Engineer: The target is the motility quorum-sensing regulator, toxin of MqsA, from unclassified Butyrivibrio.

Target sequence: MPDVLPPPADKWIVQSELIRIKLILDNPQNVTFAGERNKNMEFLAELGITPEGCFTYLRQMSYKNYLSGPTNDRDTDDKACIWEFGLVIECTNVYVKIKHLSDEGLLILSFHKAEKPFIFRFS

Starting binder: QRKREAKKAIKELEKARRKLRKRLKKLLRKLEKMDPKSPKGRKIFEELNELFAKYQKVVDEIERLEAEERRRKQ

A model of the two together, with the target as the first chain:
């Protein structure tokens, strides 16, 4: 078994985190979209949307979209700040990766086509 | 009176939005200190969801009024 998924966070924790994310999304000046990642910008172009258009999809997420988190950011050693979700937009699986920068800030690290099927943790 | 009434309504809704946001953050902090599966945790979580639904309605109404105002100008 090459990969063992970590146990999922408690459903209530995921639901509370989604509320926290959505509150920050309502202050878009506190949300940074990782536009330097080619996959992100190419996917937005394919959909014909802006980063703000991406936030509309993020606001619709529920615990059923949860894939993983919280996990540490390996690049910075920031703890328990990374959350991963899966969406379906126009029959396309979309991988979402969000980092909490602070209580009031988010970084959207990934918003692009998934390369693998999702393993959703709640039904 | 028409534009003034809409602008006044949006201003009141923005005030409500800020108050709801503060209350939501307070509930989220309480949940961080509690076991969500406990009876008290479940009650606070239920309150959080109810309050968030009110928050979303306020945000939606602001967007509706702003959209109406744009149509009236052009």
């Amino acid at each position: 078994m090459p990969d063992v998924l970590p146990p999922p966070a408690d459903k209530w924790i995921v639901q509370s985190e989604l509320i926290r994310i959505k509150l920050i999304l309502d202050n878009p000046q506190n949300v940074t979209f990782a536009g330097e990642r080619n996959k992100n910008m190419e996917f937005l172009a394919e959909l014909g949307i802006t980063p703000e258009g991406c936030f509309t999809y993020l606001r619709q997420m529920s615990y059923k979209n949860y894939l993983s988190g919280p996990t540490n950011d390996r690049d910075t050693d920031d703890k328990a700040c990374i959350w991963e979700f899966g969406l379906v937009i126009e029959c396309t699986n979309v991988y979402v990766k969000i980092k909490h920068l602070s209580d009031e800030g988010l970084l959207i690290l990934s918003f692009h086509k998934a390369e693998k099927p999702f393993i959703f943790r709640f039904s | 009176q028409r534009k003034r009434e809409a602008k006044k309504a949006i201003k009141e809704l923005e005030k409500a939005r800020r108050k709801l946001r503060k209350r939501l953050k307070k509930l989220l902090r309480k949940l961080e200190k509690m076991d969500p599966k406990s009876p008290k945790g479940r009650k606070i979580f239920e309150e959080l969801n109810e309050l968030f639904a009110k928050y979303q309605k306020v945000v939606d109404e602001i967007e509706r009024l702003e959209a109406e105002e744009r149509r009236r100008k052009q």

Analyst: All structures and outcomes here are computed, not measured.

Engineer: Is predicted binding worse or better with the binder edits Arg17Asn and Leu28Ile?

Analyst: Worse. In the first helix, Asn17 loses arginine's hydrogen bond to the backbone of target Asp26, while Ile28 trades target Ser16 for Ile19 and keeps Arg20. Either change could be responsible.

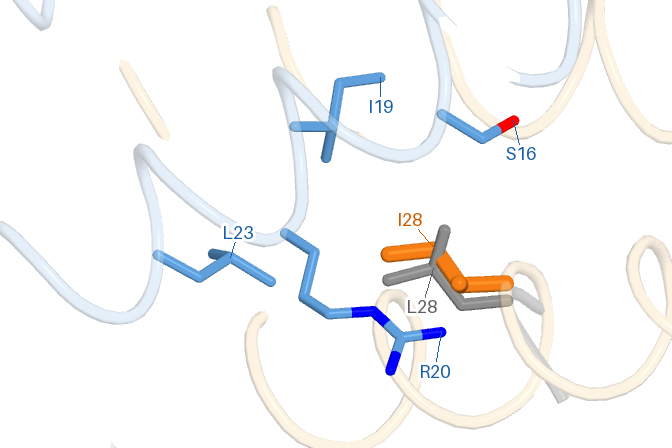
Leu28Ile, with the old side chain gray, the new one orange, and target Ser16, Ile19, Arg20 and Leu23 blue. Throughout, dashed lines are the polar contacts of just the one model drawn; only those that persist from model to model count as bonds in the text.

Engineer: Would you expect Lys40Glu and Glu63Arg to loosen the binder's hold?

Analyst: No, the predicted hold tightens, and this becomes the parent sequence. Both sit in the second helix, where neither old residue holds a contact. Glu40 still has none, but Arg63 forms a salt bridge with target Asp26. That plausibly helps, despite resting against the like-charged target Arg59.

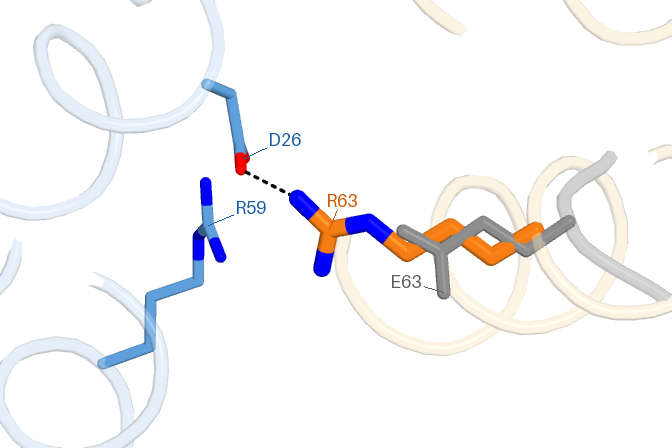
Glu63Arg with target Asp26 and Arg59.

Engineer: Choose one label for Lys25Tyr with Pro36Tyr: beneficial, detrimental or neutral.

Analyst: Neutral in the predictions, so the parent sequence stays. Tyr25 replaces a salt bridge to target Glu104 with packing there and on Leu23. In the loop, Tyr36 extends proline's contact with target Trp12 to Asp10 and Ile13. Binder Arg21 and Arg63 each lose an interaction, perhaps cancelling the gains.

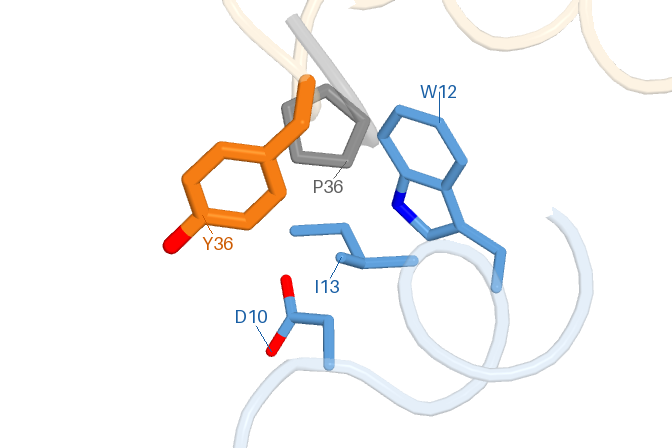
Pro36Tyr with target Asp10, Trp12 and Ile13.

Engineer: Do Arg21Ala and Lys25Asn make modelled binding worse or better?

Analyst: Better, and both carry forward. Two salt bridges to target Glu104 disappear, along with Arg21's packing and backbone hydrogen bond at target Leu23. The new residues only graze that leucine. The contacts don't explain the gain, but those bridges appear dispensable.

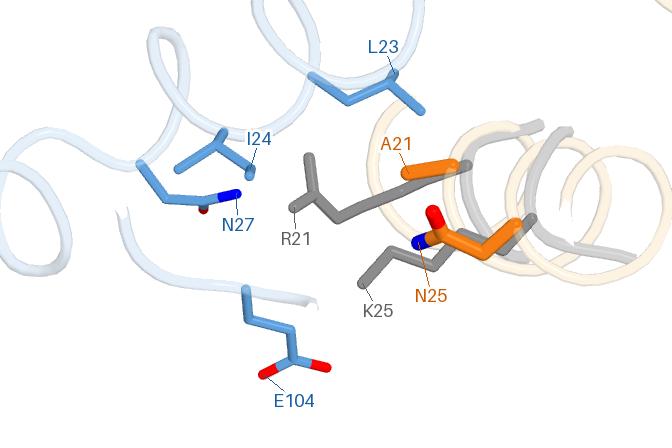
Arg21Ala and Lys25Asn with target Leu23, Ile24, Asn27 and Glu104.

Engineer: Should Phe45Leu and Phe52Leu weaken the grip?

Analyst: Yes, it is predicted to weaken greatly. In the second helix, Phe45 lies against target Trp12 and Gln15, and Phe52 against target Ile19 and Lys22. Of these contacts, the leucines keep only Ile19. They probably lack the reach and broad faces of the rings.

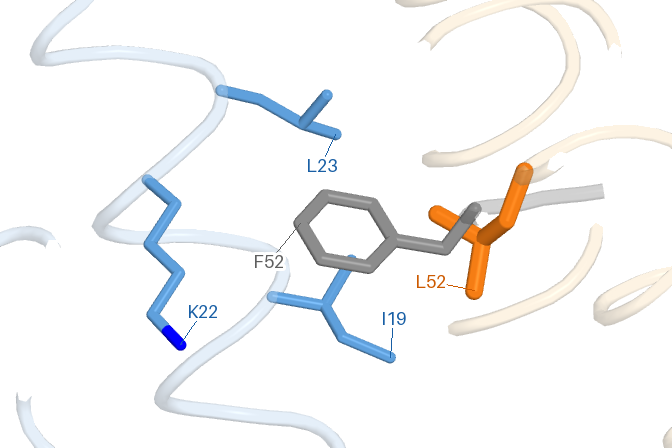
Phe52Leu with target Ile19, Lys22 and Leu23.

Engineer: How would you label Leu24Gly with Arg42Lys?

Analyst: Strongly detrimental, as modelled, and the binder sits differently. Leu24's contact with target Leu23 goes, leaving glycine just brushing target Trp12, and Lys42 loses arginine's packing on that tryptophan. Glycine removes a hydrophobic side chain and may also destabilize the first helix.

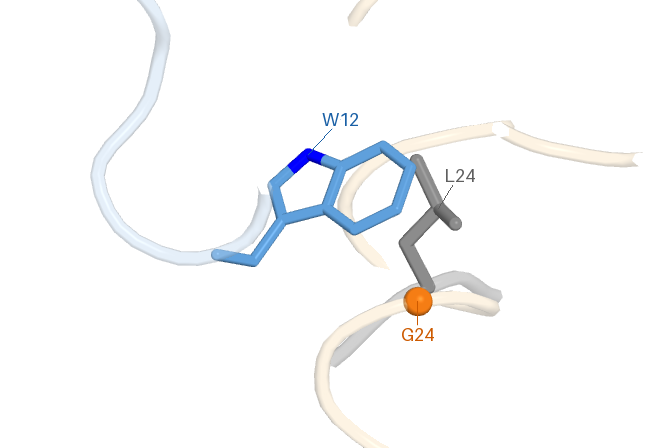
Leu24Gly with target Trp12, the old binder laid onto the new pose.

Engineer: Is binding expected to fall or rise with Arg17Thr, Phe45Pro and Tyr55Glu?

Analyst: It falls sharply, with a changed pose. Pro45 loses target Trp12 and Gln15, and likely distorts its helix. Glu55 pairs with target Lys22, abandoning tyrosine's contacts with Leu23 and Asp26. Thr17 hydrogen-bonds to target Arg59, whereas arginine skims Asp26 and Asn27. The new polar links evidently don't compensate.

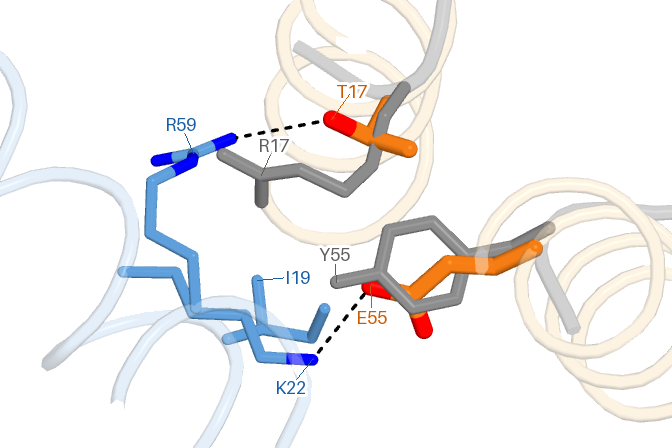
Tyr55Glu and Arg17Thr with target Ile19, Lys22 and Arg59, the old binder laid onto the new pose.

Engineer: Would Arg42Tyr, Phe52Leu and Val59Lys loosen the hold?

Analyst: Yes, by a lot in the model. Lys59 turns valine's faint contact with target Asp26 into a salt bridge. However, Tyr42 leaves target Trp12, Leu52 misses target Lys22, and binder Phe45 loses both its partners. Lost packing seems to outweigh the added charge pair.

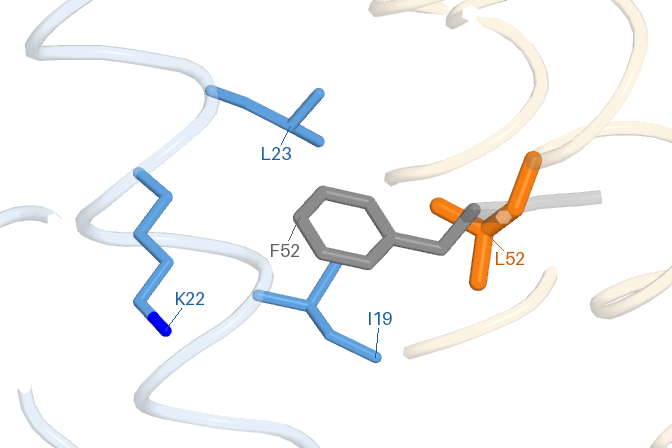
Phe52Leu with target Ile19, Lys22 and Leu23.

Engineer: Are Arg42Gln, Phe45Leu and Tyr55Ile together beneficial, detrimental or neutral?

Analyst: Highly detrimental by prediction. The binder cannot be placed reliably, so its new contacts are unknown. The old residues cover target Trp12, Gln15, Leu23 and Asp26, suggesting that both ends of the site suffer at once.

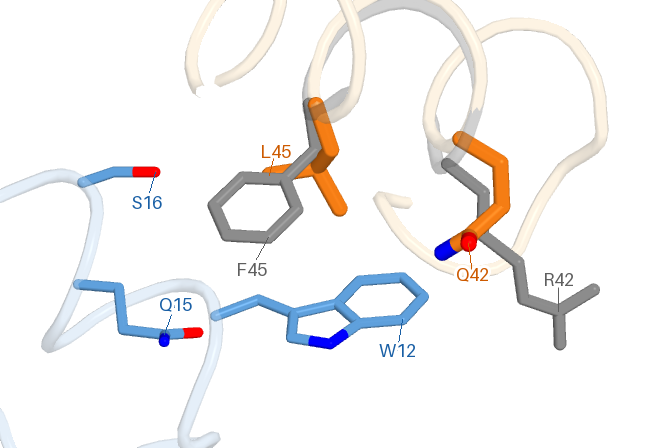
Phe45Leu and Arg42Gln with target Trp12, Gln15 and Ser16, the variant laid onto the earlier design's pose.

Engineer: Is computed binding worse or better with Leu31Gln and Leu48Ser?

Analyst: Worse. Leu31 only just reaches target Ser16, whereas Gln31 hydrogen-bonds to it and meets target Trp12. But small, polar Ser48 gives up leucine's packing on target Ser16 and Ile19, and that hydrophobic loss may dominate.

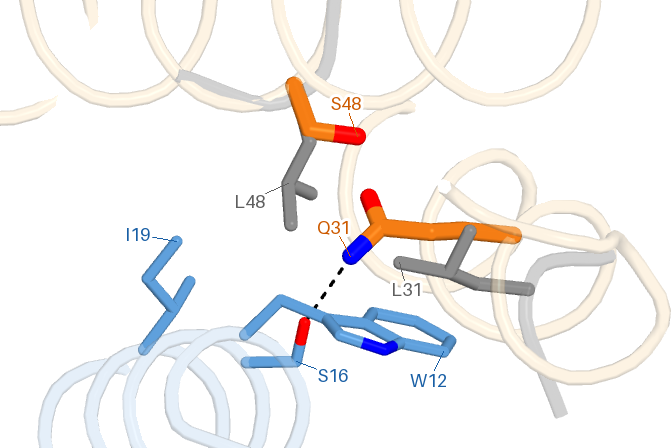
Leu31Gln and Leu48Ser with target Trp12, Ser16 and Ile19.

Engineer: Do you expect a looser hold from Ala21Asn, Leu48Ile and Tyr55Gln?

Analyst: Yes, I expect a far looser one. Asn21 remains marginal, now near target Asn27 as well as Leu23. Ile48 loses target Ser16 and scarcely reaches Ile19. Gln55 keeps tyrosine's contacts with target Leu23 and Asp26, but without a ring. Side-chain shape may matter at both 48 and 55.

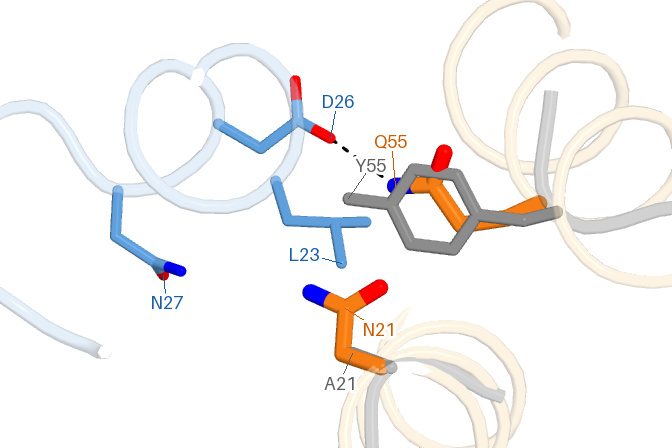
Tyr55Gln and Ala21Asn with target Leu23, Asp26 and Asn27.

Engineer: Which label fits Arg17Lys with Ile62Val?

Analyst: Detrimental, according to the predictions. Lys17 loses arginine's light touch on target Asp26 and Asn27, and position 62 has no lasting contact either way. Such small differences don't account well for the decline.

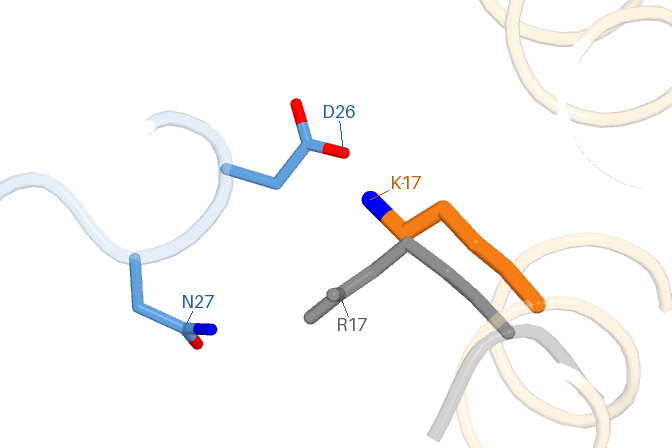
Arg17Lys with target Asp26 and Asn27.

Engineer: Do Gly41Met, Ile44Thr and Gln56Glu worsen or improve predicted binding?

Analyst: They improve it, and all three join the parent sequence. None of the old second-helix residues engages the target. Now flexible, hydrophobic Met41 rests on target Trp12, and Glu56 forms a salt bridge with target Arg59, while Thr44 stays uninvolved. Binder Tyr55 also adds packing on target Asp26. The credit can't be divided.

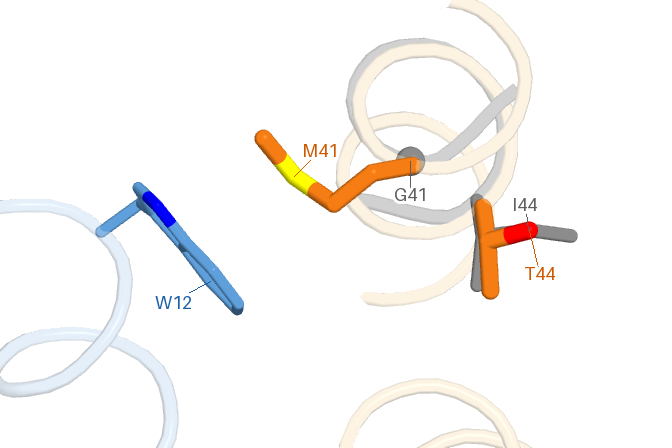
Gly41Met and Ile44Thr with target Trp12.

Engineer: Would Arg29Leu and Pro36Gly relax the grip?

Analyst: No, the modelled grip is about the same, and the parent sequence stands. Position 29 makes no stable contact before or after, and loop position 36 only brushes target Trp12 in both forms. Both seem peripheral.

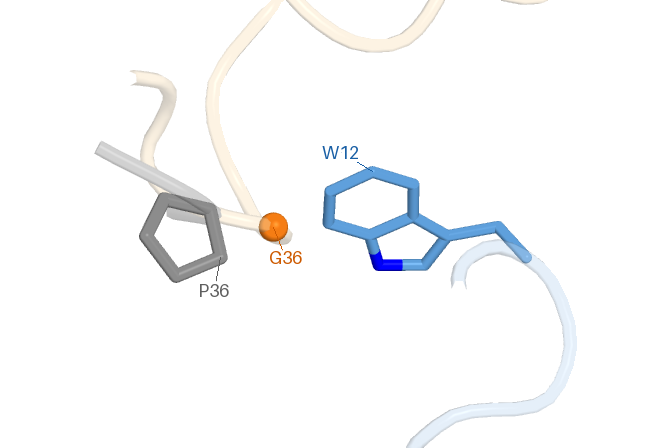
Pro36Gly with target Trp12.

Engineer: What label do Leu31Ala and Glu56Ala earn?

Analyst: Detrimental, as computed. The alanines remove Leu31's packing on target Trp12 and Glu56's bridge to target Arg59. Binder Leu48 also loses its contacts, and Arg17 its hydrogen bond to target Asn27. The binder's loop gains contacts with target Asp10 and Ile13, apparently too little to compensate.

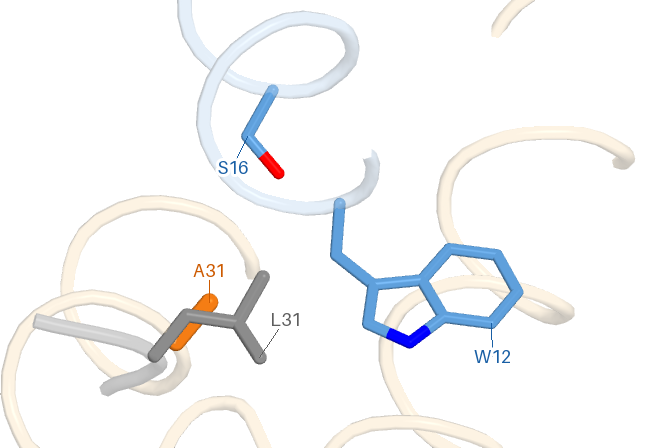
Leu31Ala with target Trp12 and Ser16.

Engineer: Is modelled binding worse or better with Asn25Gln and Met41Leu?

Analyst: Neither, so the parent sequence is retained. Gln25 skims target Leu23 as asparagine does, and now Glu104 too. Leu41 takes over methionine's contact with target Trp12, suggesting that either hydrophobic side chain serves.

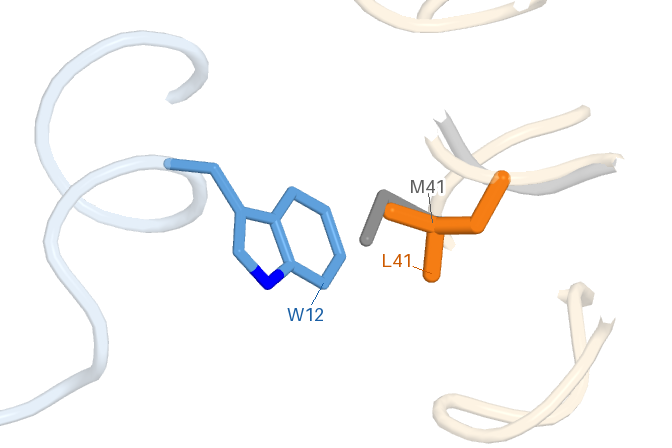
Met41Leu with target Trp12.

Engineer: Would you expect Leu24Tyr and Leu48Phe to loosen the hold?

Analyst: Yes, the predicted loss is large, and no trustworthy pose emerges. In the parent sequence, Leu24 meets target Leu23, and Leu48 meets target Ser16 and Ile19. Rings may be too bulky at one or both positions.

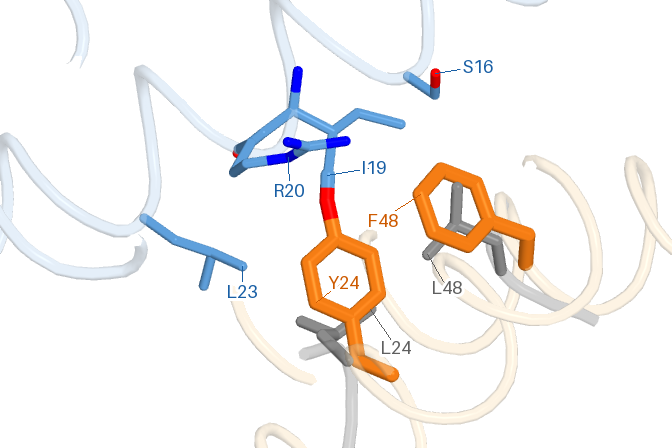
Leu48Phe and Leu24Tyr with target Ser16, Ile19, Arg20 and Leu23.

Engineer: Choose a label for Leu24Gln with Phe52Ile.

Analyst: Strongly detrimental in the model. Gln24 still lies against target Leu23, but offers a polar group to a hydrophobic partner. Ile52 keeps target Ile19 and loses Lys22, as leucine does there. Binder Arg29 gains a salt bridge to target Asp103, while Glu56 loses its bridge to target Arg59. Poorer hydrophobic fit is a likely cause.

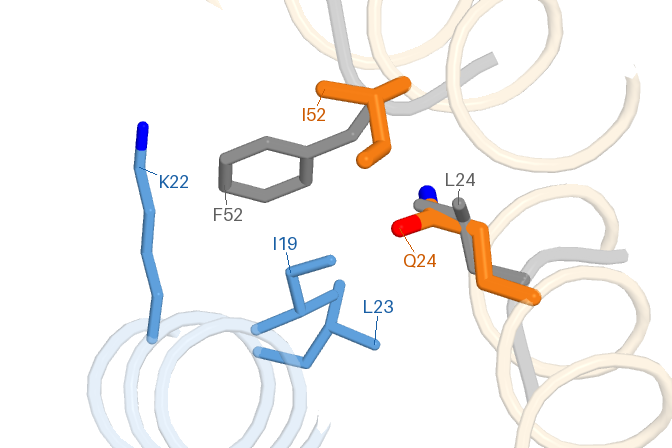
Phe52Ile and Leu24Gln with target Ile19, Lys22 and Leu23.

Engineer: Which candidate is best overall?

Analyst: The one combining Arg21Ala, Lys25Asn, Lys40Glu, Gly41Met, Ile44Thr, Gln56Glu and Glu63Arg. It is predicted to bind far better than the start, with a confidently modelled interface.

Its sequence is: QRKREAKKAIKELEKARRKLAKRLNKLLRKLEKMDPKSPEMRKTFEELNELFAKYEKVVDEIRRLEAEERRRKQ

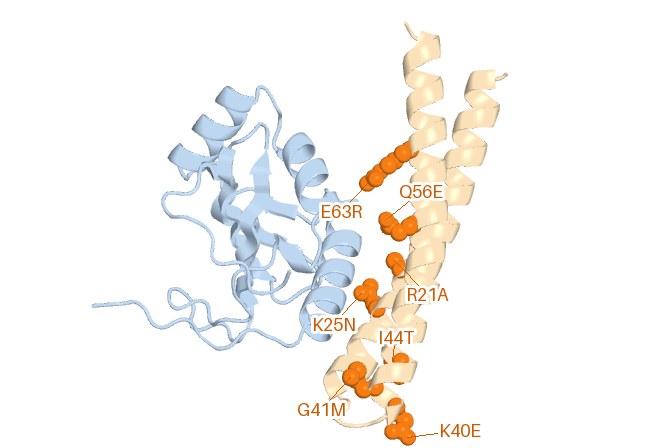
The whole final complex, with the target pale blue, the binder pale orange, and side chains that differ from the start as orange spheres.

Engineer: What does this target want from a binder?

Analyst: The predictions favor hydrophobic cover along the target helix bearing Trp12, Ile19 and Leu23. On the binder, that means aromatic rings at Phe45, Phe52 and Tyr55, leucines at 24, 28, 31 and 48, and methionine or leucine at 41. Around that core, the favored design pairs binder Glu32 with target Arg20, Glu56 with target Arg59, and Arg63 with target Asp26, while binder Arg17 hydrogen-bonds to target Asn27. Bridges to target Glu104 seem unnecessary, and binder positions 25, 29 and 36 look tolerant.

Since the edits come in groups, individual roles remain inferences. Still, the predictions argue against replacing the rings, resizing the core leucines, putting glycine or proline into the helical core, or sacrificing packing for a new polar contact.